Editing a minibinder against a Tse2 toxin domain protein

The surface covered by the binder was a largely helical face of the target, edged by loops and short strands, where charged side chains mingled with nonpolar ones. The target was a Tse2 ADP-ribosyltransferase toxin domain-containing protein from Dothideomycetes, and the binder had 81 residues in three helices.

Target sequence: MLIRLSRKVASGVNVERSRLVNWRSKRDFSLISIHSSFPASLLRLNAGAKSNLFDYQDQASIEYQSPRDGVRISERGVIYPAVFTNLPSVSNGAALMPNTFMMQEIIRTAVDQYVDDQENGISVERPVVFTIPKGTTIPRTLVLLREHTSRFSLQPSGPTALDALNNILDEFYLKYAEKQTAEEWLDNHDFASAVADDAEILWTSR

Starting binder: MEELERELRELFREFEELFNDDERKKIRKLVDRFLEFMRKAEKRGGFTEETEDYLYEALEDFAELLEDMLKKLRRRKERRR

This is the structural model for those sequences.
């Protein structure tokens, strides 16, 4: 069911543009730029208060968490930044996005899902949004990769164990981010409704 | 856009019996908002070189969001048994 739905949505947009077909072939792994400071204000949606990136091969975690939070752990028990391994398939860090239409819909859906879980007696953590301001200096333990036009990844700067990476991320958010529950974030932000409202995405296509 | 809208409606129709009224309403609102976003992008010049990558990324983000919603709804249905 889910794979079929995903394929149908992607297929529908792809109807009549040859440039669009070429773009899709490059989707697996991409790197546009590497940053030592935040080039824009970026948002992180955590499923709860603590960072919980997980081994992308762990079936139990895959069932309950976002696939974007899955990282690849090597045979040596460490996570390599994507640029070190040049491996297509997994972004080895915390996913970040600017405040775009799609980021707003992702946050809204997380809140809706949390409310539904509470109404059905399912115990889950309240989702949290961290806002990291433009210009934030990145500690030497981390590196910010712009993997796609609207997708950023905060990754370890070198080989790092999973538990250590989650702790480094929590320390980073504590020092540098404004923390809000996802509900508070939604209450305090007007929603973008068009590409013009996503002006940040156009600054990279010059 | 007519093709995308038609394919989404057909696919939703295939699975609508798995959802209650509230679930169908939420998914339809999400789909409607995304389709409106894509229509506005098309009117502003469509898939130009400047917006092409972002619009494809938005489509992939949307597909992932739908998959996550459907996965959660399936898990809730399994628990109600």

Every structure and outcome described here was computed rather than measured. Each trial edited the baseline, meaning the best design so far, and was compared with it. All edits were to the binder.

Trial 1. L30K, in helix 2, was a predicted gain for binding. The leucine had rested against the target's acidic E105. The lysine instead lay against target T109, hydrogen-bonded to it and formed a salt bridge with D112. A positive side chain plausibly suited this polar, partly acidic patch better, although the pose also shifted and binder L11 and L70 lost some packing. This design became the baseline.

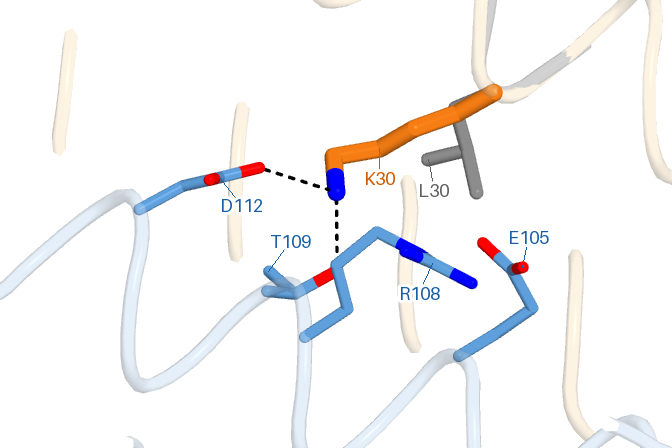
L30K near target E105, T109 and D112, with the old side chain gray, the new one orange and target residues blue. In every panel, a dashed line is a polar contact in that particular model; the text counts only contacts that most of the models share.

Trial 2. R76K, in helix 3, made no appreciable difference to modelled complex formation. Arginine and lysine each formed a salt bridge with target D117, so either positive group apparently served in this setting. The baseline was unchanged.

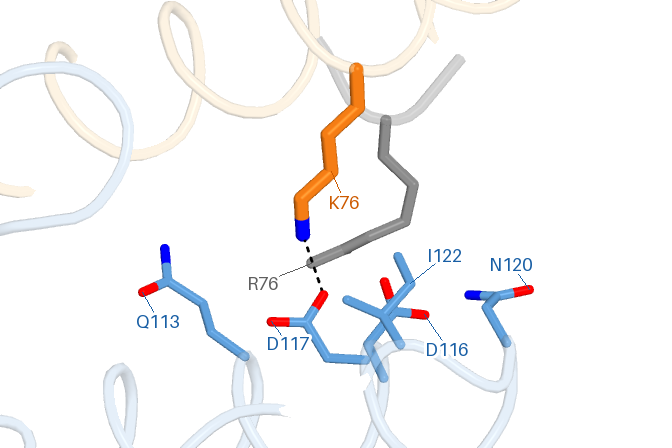
R76K beside target D116, D117 and N120.

Trial 3. Predicted binding by the L11E, M38F and E42M variant resembled that of the baseline. In helix 1, E11 picked up a contact with target K8. In helix 2, position 42 lost its contact with target L2, and position 38 had no steady partner before or after. These small changes may have been unimportant or may have cancelled, and none was kept.

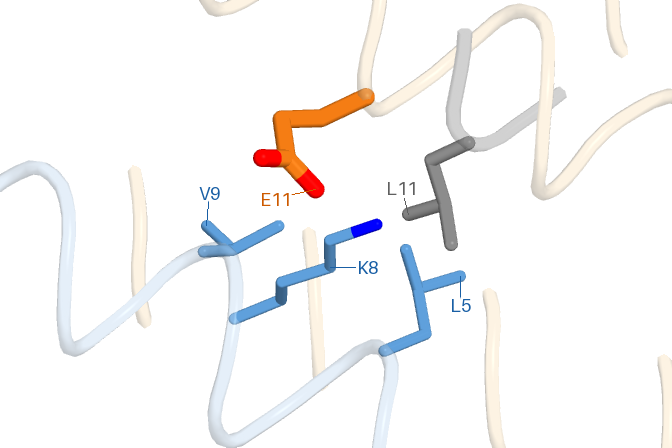
L11E near target L5, K8 and V9, with the old binder laid onto the new pose.

Trial 4. With G45R, D68Y and K72Y, binding was expected to be better than the baseline's. At the end of helix 2, where glycine had offered no side chain, R45 formed a salt bridge with target E200, lay against W203 and hydrogen-bonded to its backbone. In helix 3, D68 had only grazed the target, whereas Y68 rested on its Q65 and S66. K72 had hydrogen-bonded to target Q113; Y72 lay against Q113 and D117, bonding to the backbone of the first and to the second as well.

Tyrosine offers both a broad ring and a hydroxyl, which may suit such polar surfaces, but no edit could be credited alone. As the pose shifted, binder K30 traded target D112 for E105, and binder R33 and F34 settled against target F101. All three edits entered the baseline.

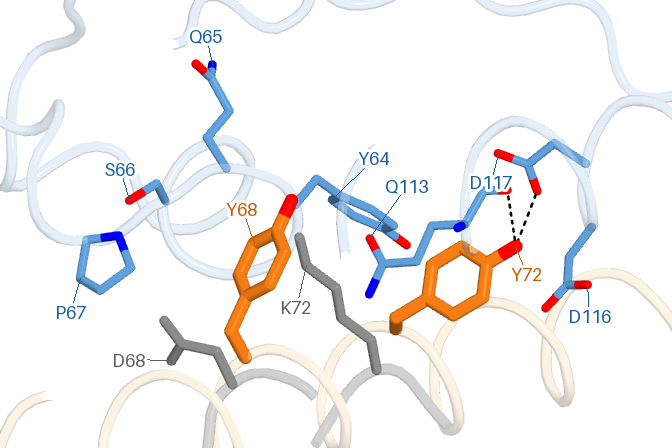
K72Y and D68Y with target Q65, S66, Q113 and D117.

Trial 5. Swapping in M69K, R76K and R80K, all in helix 3, gave a much weaker binder in the prediction. K69 still touched target T109, but put a charge where a nonpolar methionine had been, a possible source of the loss. Position 76 moved its salt bridge from target D117 to D116 and left N120, while position 80 remained without a steady partner. The baseline stood.

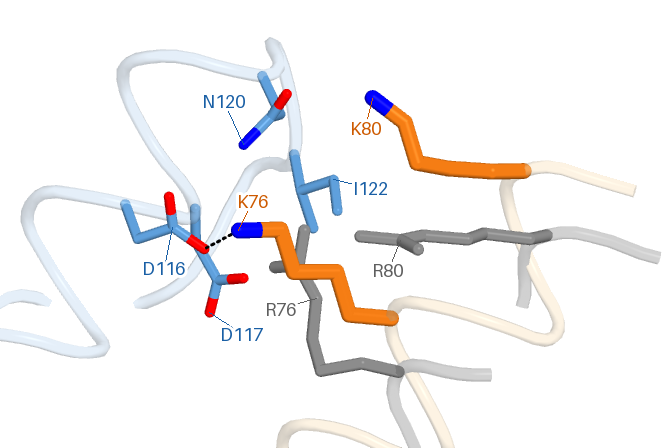
R76K and R80K near target D116, D117, N120 and I122.

Trial 6. The forecast for R33K, F34Y and E49Q was far worse binding. In helix 2, R33 had lain against target F101 and F191 and paired with E105. Lysine kept F101 and reached W203, but lost F191 and the salt bridge. Y34 retained the phenylalanine's contacts with target F101 and M102, though its hydroxyl may have been unwelcome among these nonpolar groups. Position 49 had no steady contact either way. Binder R45 and Y54 also lost their packing on target W203, and the edits were dropped.

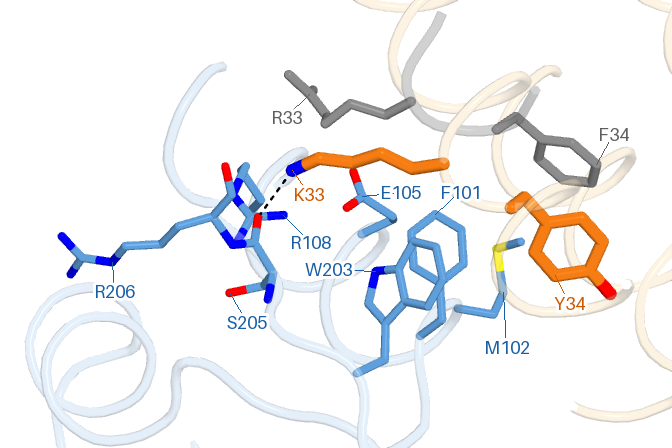
R33K and F34Y beside target F101, M102, E105 and W203.

Trial 7. E64V, in helix 3, was a predicted loss for binding. The glutamate had lain against target W23, P67 and R68 and formed a salt bridge with R68. The short, uncharged valine only brushed P67. Since this edit came alone, it suggested that reach, negative charge or both mattered here. E64 stayed.

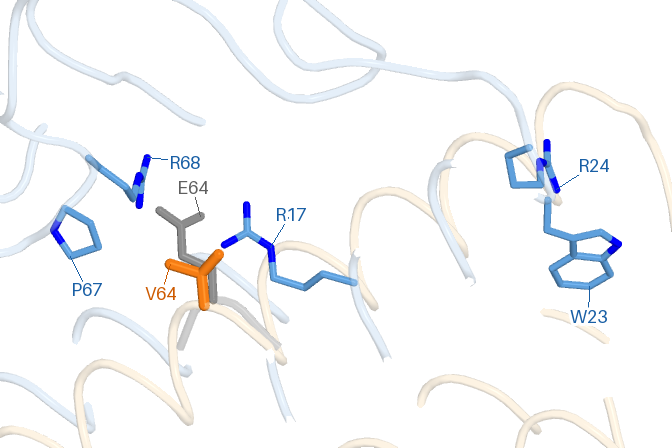
E64V among target W23, P67 and R68.

Trial 8. Together, E14K, F34S and Y54A greatly impaired modelled complex formation. No reliable pose emerged, so the new contacts could not be read. In the baseline, E14 had touched target L20, F34 had covered F101 and M102, and Y54 had nestled against T149, S150, L202 and W203. Removing two aromatic rings plausibly stripped away much packing, though the charge reversal in helix 1 could also have contributed. Nothing was carried forward.

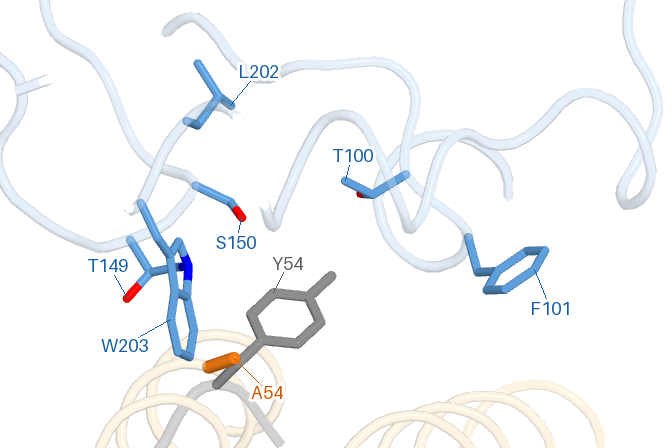
Y54A with target T149, S150, L202 and W203.

Trial 9. Predicted binding by the R44K, Y72R and R76K variant trailed that of the baseline. In helix 2, R44 had hydrogen-bonded to the backbone of target V195, whereas lysine merely skimmed D197. R72 kept contact with target Q113 and formed a salt bridge with D117, but lacked the tyrosine's backbone hydrogen bond. K76 again turned to target D116. Keeping or adding positive charge apparently did not replace the specific bonds lost, and the baseline remained.

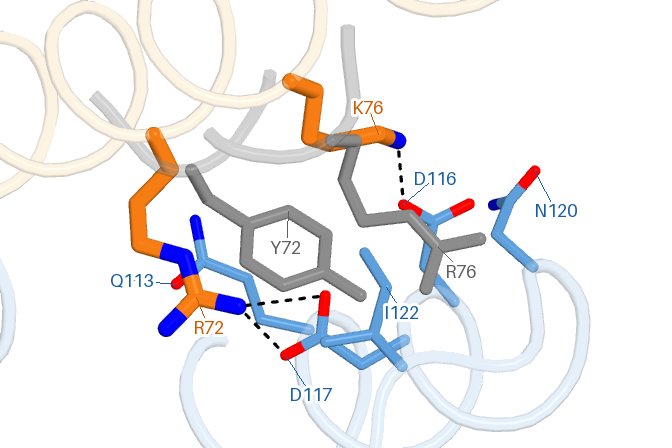
Y72R and R76K near target Q113, D116 and D117.

Trial 10. With E57T, F62L and K71R, all in helix 3, binding was expected to be worse. E57 had hydrogen-bonded to both the side chains and the backbone of target T149 and S150. The shorter threonine gave up that network, bonding to target R27 and touching H148 and R151. L62 still met target M102, and R71 kept the bond to the backbone of target I62. The lost network was a plausible cause, even though binder D53 took up bonds to target H148 and T149. The edits were discarded.

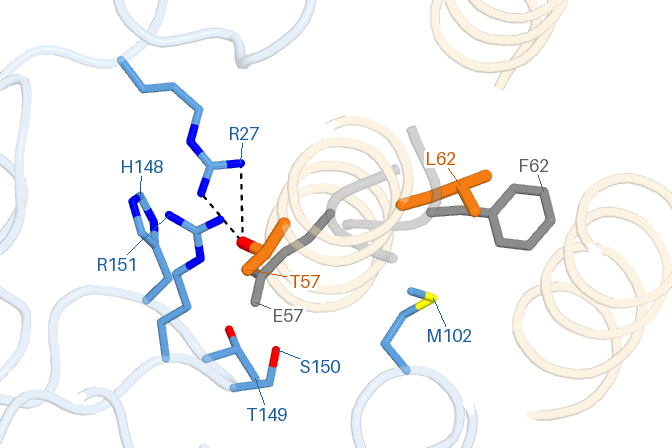
E57T and F62L with target R27, M102, T149, S150 and R151.

Trial 11. Swapping in E7A, E14D and E67V yielded a weaker binder in the prediction. In helix 3, E67 had hydrogen-bonded to target W23, which a valine side chain cannot do; V67 only grazed L20. In helix 1, the shorter D14 lost contact with target L20, and A7 gained just a faint touch on S6. Either lost contact could have mattered, and the baseline was retained.

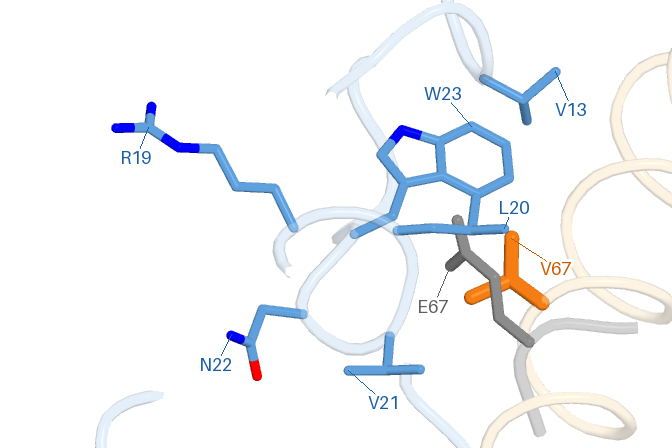
E67V near target L20 and W23.

Trial 12. The forecast for E7L, Y56R and E67D was poorer binding. Aspartate preserved the charge at position 67 but lost the bond to target W23, suggesting that the glutamate's length mattered. L7 scarcely reached target R19, and position 56 had no steady partner in either form. The shifted pose also took binder R33 and F34 off target F101 and binder R45 off W203, so the cause was uncertain. None of the edits was kept.

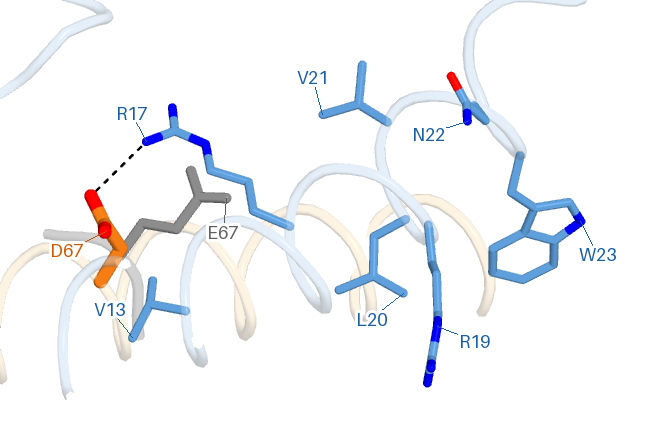
E67D near target R19, L20 and W23.

Trial 13. R44Y, Y56W and A63L together were a predicted loss for binding. In helix 3, the larger W56 reached target R27, and L63 lay against W23, where alanine had only brushed L20. Y44 rested on target V195 but gave up the arginine's backbone hydrogen bond. That lost bond or the shifted pose may have outweighed the added packing, though the contacts did not settle it. The baseline held.

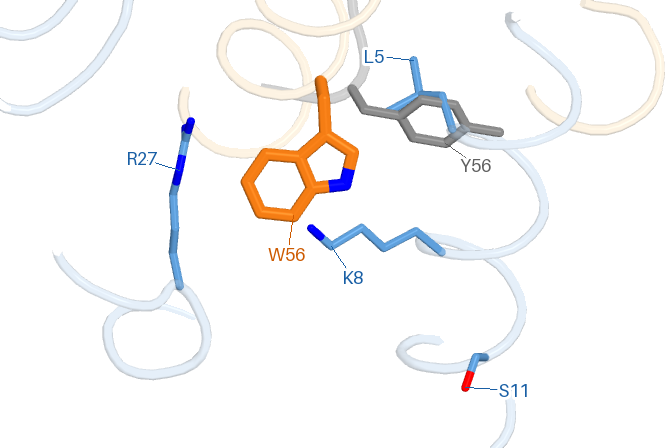
Y56W with target L5, K8, S11 and R27.

Trial 14. R39K, in helix 2, left modelled complex formation about the same. Neither side chain made steady contact with the target, and the charge was conserved, which probably explained the indifference. A few contacts changed elsewhere, and R39 was retained.

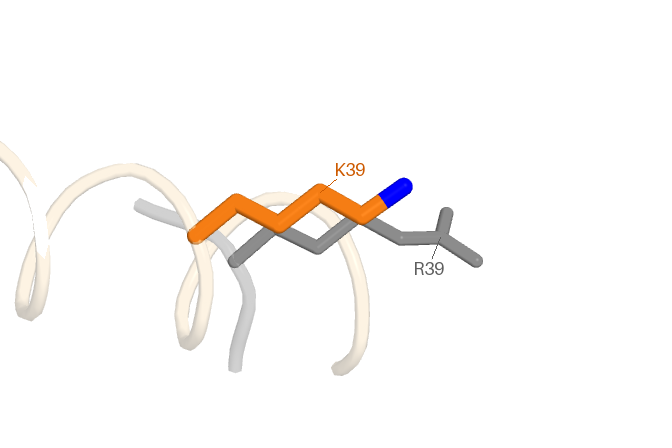
R39K, with no target residue close enough to be drawn.

Trial 15. Predicted binding by the F37W variant fell short of the baseline's. This helix 2 phenylalanine had lain against target F101. Tryptophan kept that contact and added V195, so lost contacts did not explain the result. The pose shifted, perhaps because the larger ring fitted less comfortably. F37 stayed.

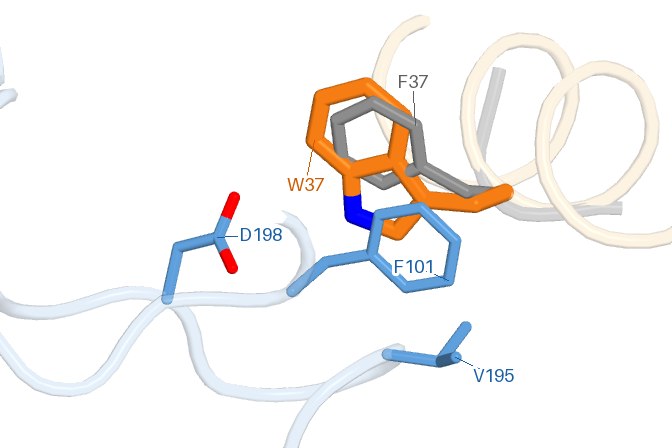
F37W beside target F101, V195 and D198.

Trial 16. With E14D, R44Y and E52M, binding was expected to be worse. Y44 spread over target V195, A196 and A199, again without the backbone hydrogen bond. D14 left target L20 and barely reached R4, while position 52 had no steady contact before or after. Binder R33 also slipped off target F101, and binder R45 off W203. The extra packing at position 44 apparently did not cover these losses, and the edits were dropped.

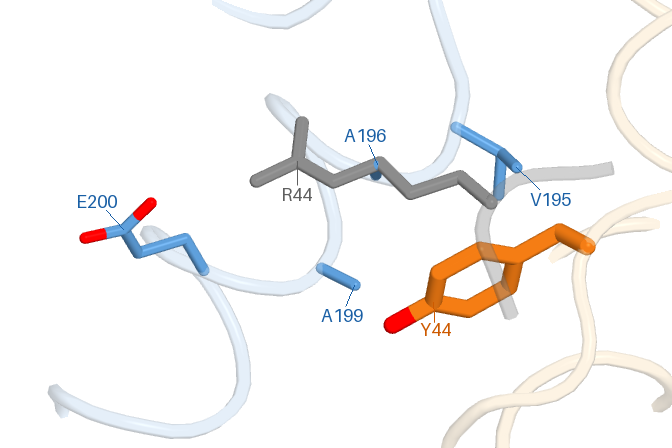
R44Y with target V195, A196, A199 and E200.

The best design overall came from trial 4 and carried L30K, G45R, D68Y and K72Y. It was predicted to bind better than the starting design, and its interface was modelled with confidence.

Final binder: MEELERELRELFREFEELFNDDERKKIRKKVDRFLEFMRKAEKRRGFTEETEDYLYEALEDFAELLEYMLKYLRRRKERRR

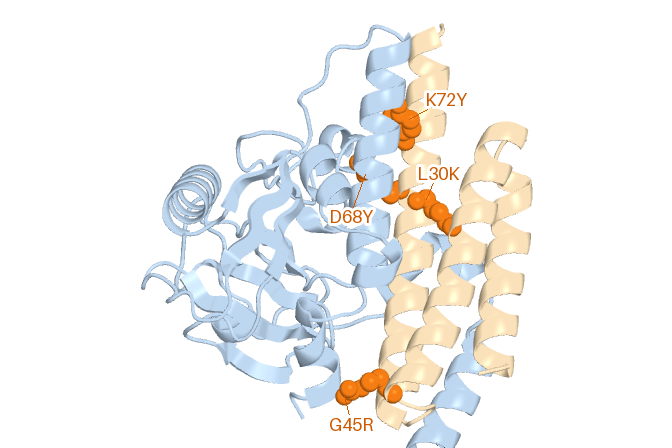
The whole final complex, with the target pale blue, the binder pale orange and the side chains that differ from the start as orange spheres.

The predictions favored a binder with nonpolar packing surrounded by well-placed polar side chains. Binder F34, F37, F62 and L65 covered the target's F101, M102 and I106, with M69 on T109 and Y54 against L202 and W203. Single edits gave the clearest evidence, favoring lysine over leucine at binder position 30, phenylalanine over tryptophan at 37 and glutamate over valine at 64.

Grouped edits gave more tentative support to arginine at binder positions 33, 44 and 45, facing target E105, the V195 backbone and E200 respectively. They also favored tyrosine at 68 and 72, and glutamate at 57 and 67 to reach target T149, S150 and W23. Binder D61, never edited, paired with target R68 and R151.

The changes to avoid, by these predictions, were shortening those glutamates, putting charged or polar groups in place of the nonpolar contacts, and adding bulk simply to touch more surface. Even arginine-to-lysine swaps were shown to be neutral only at position 39, away from the target, and at 76 while its salt bridge to target D117 survived.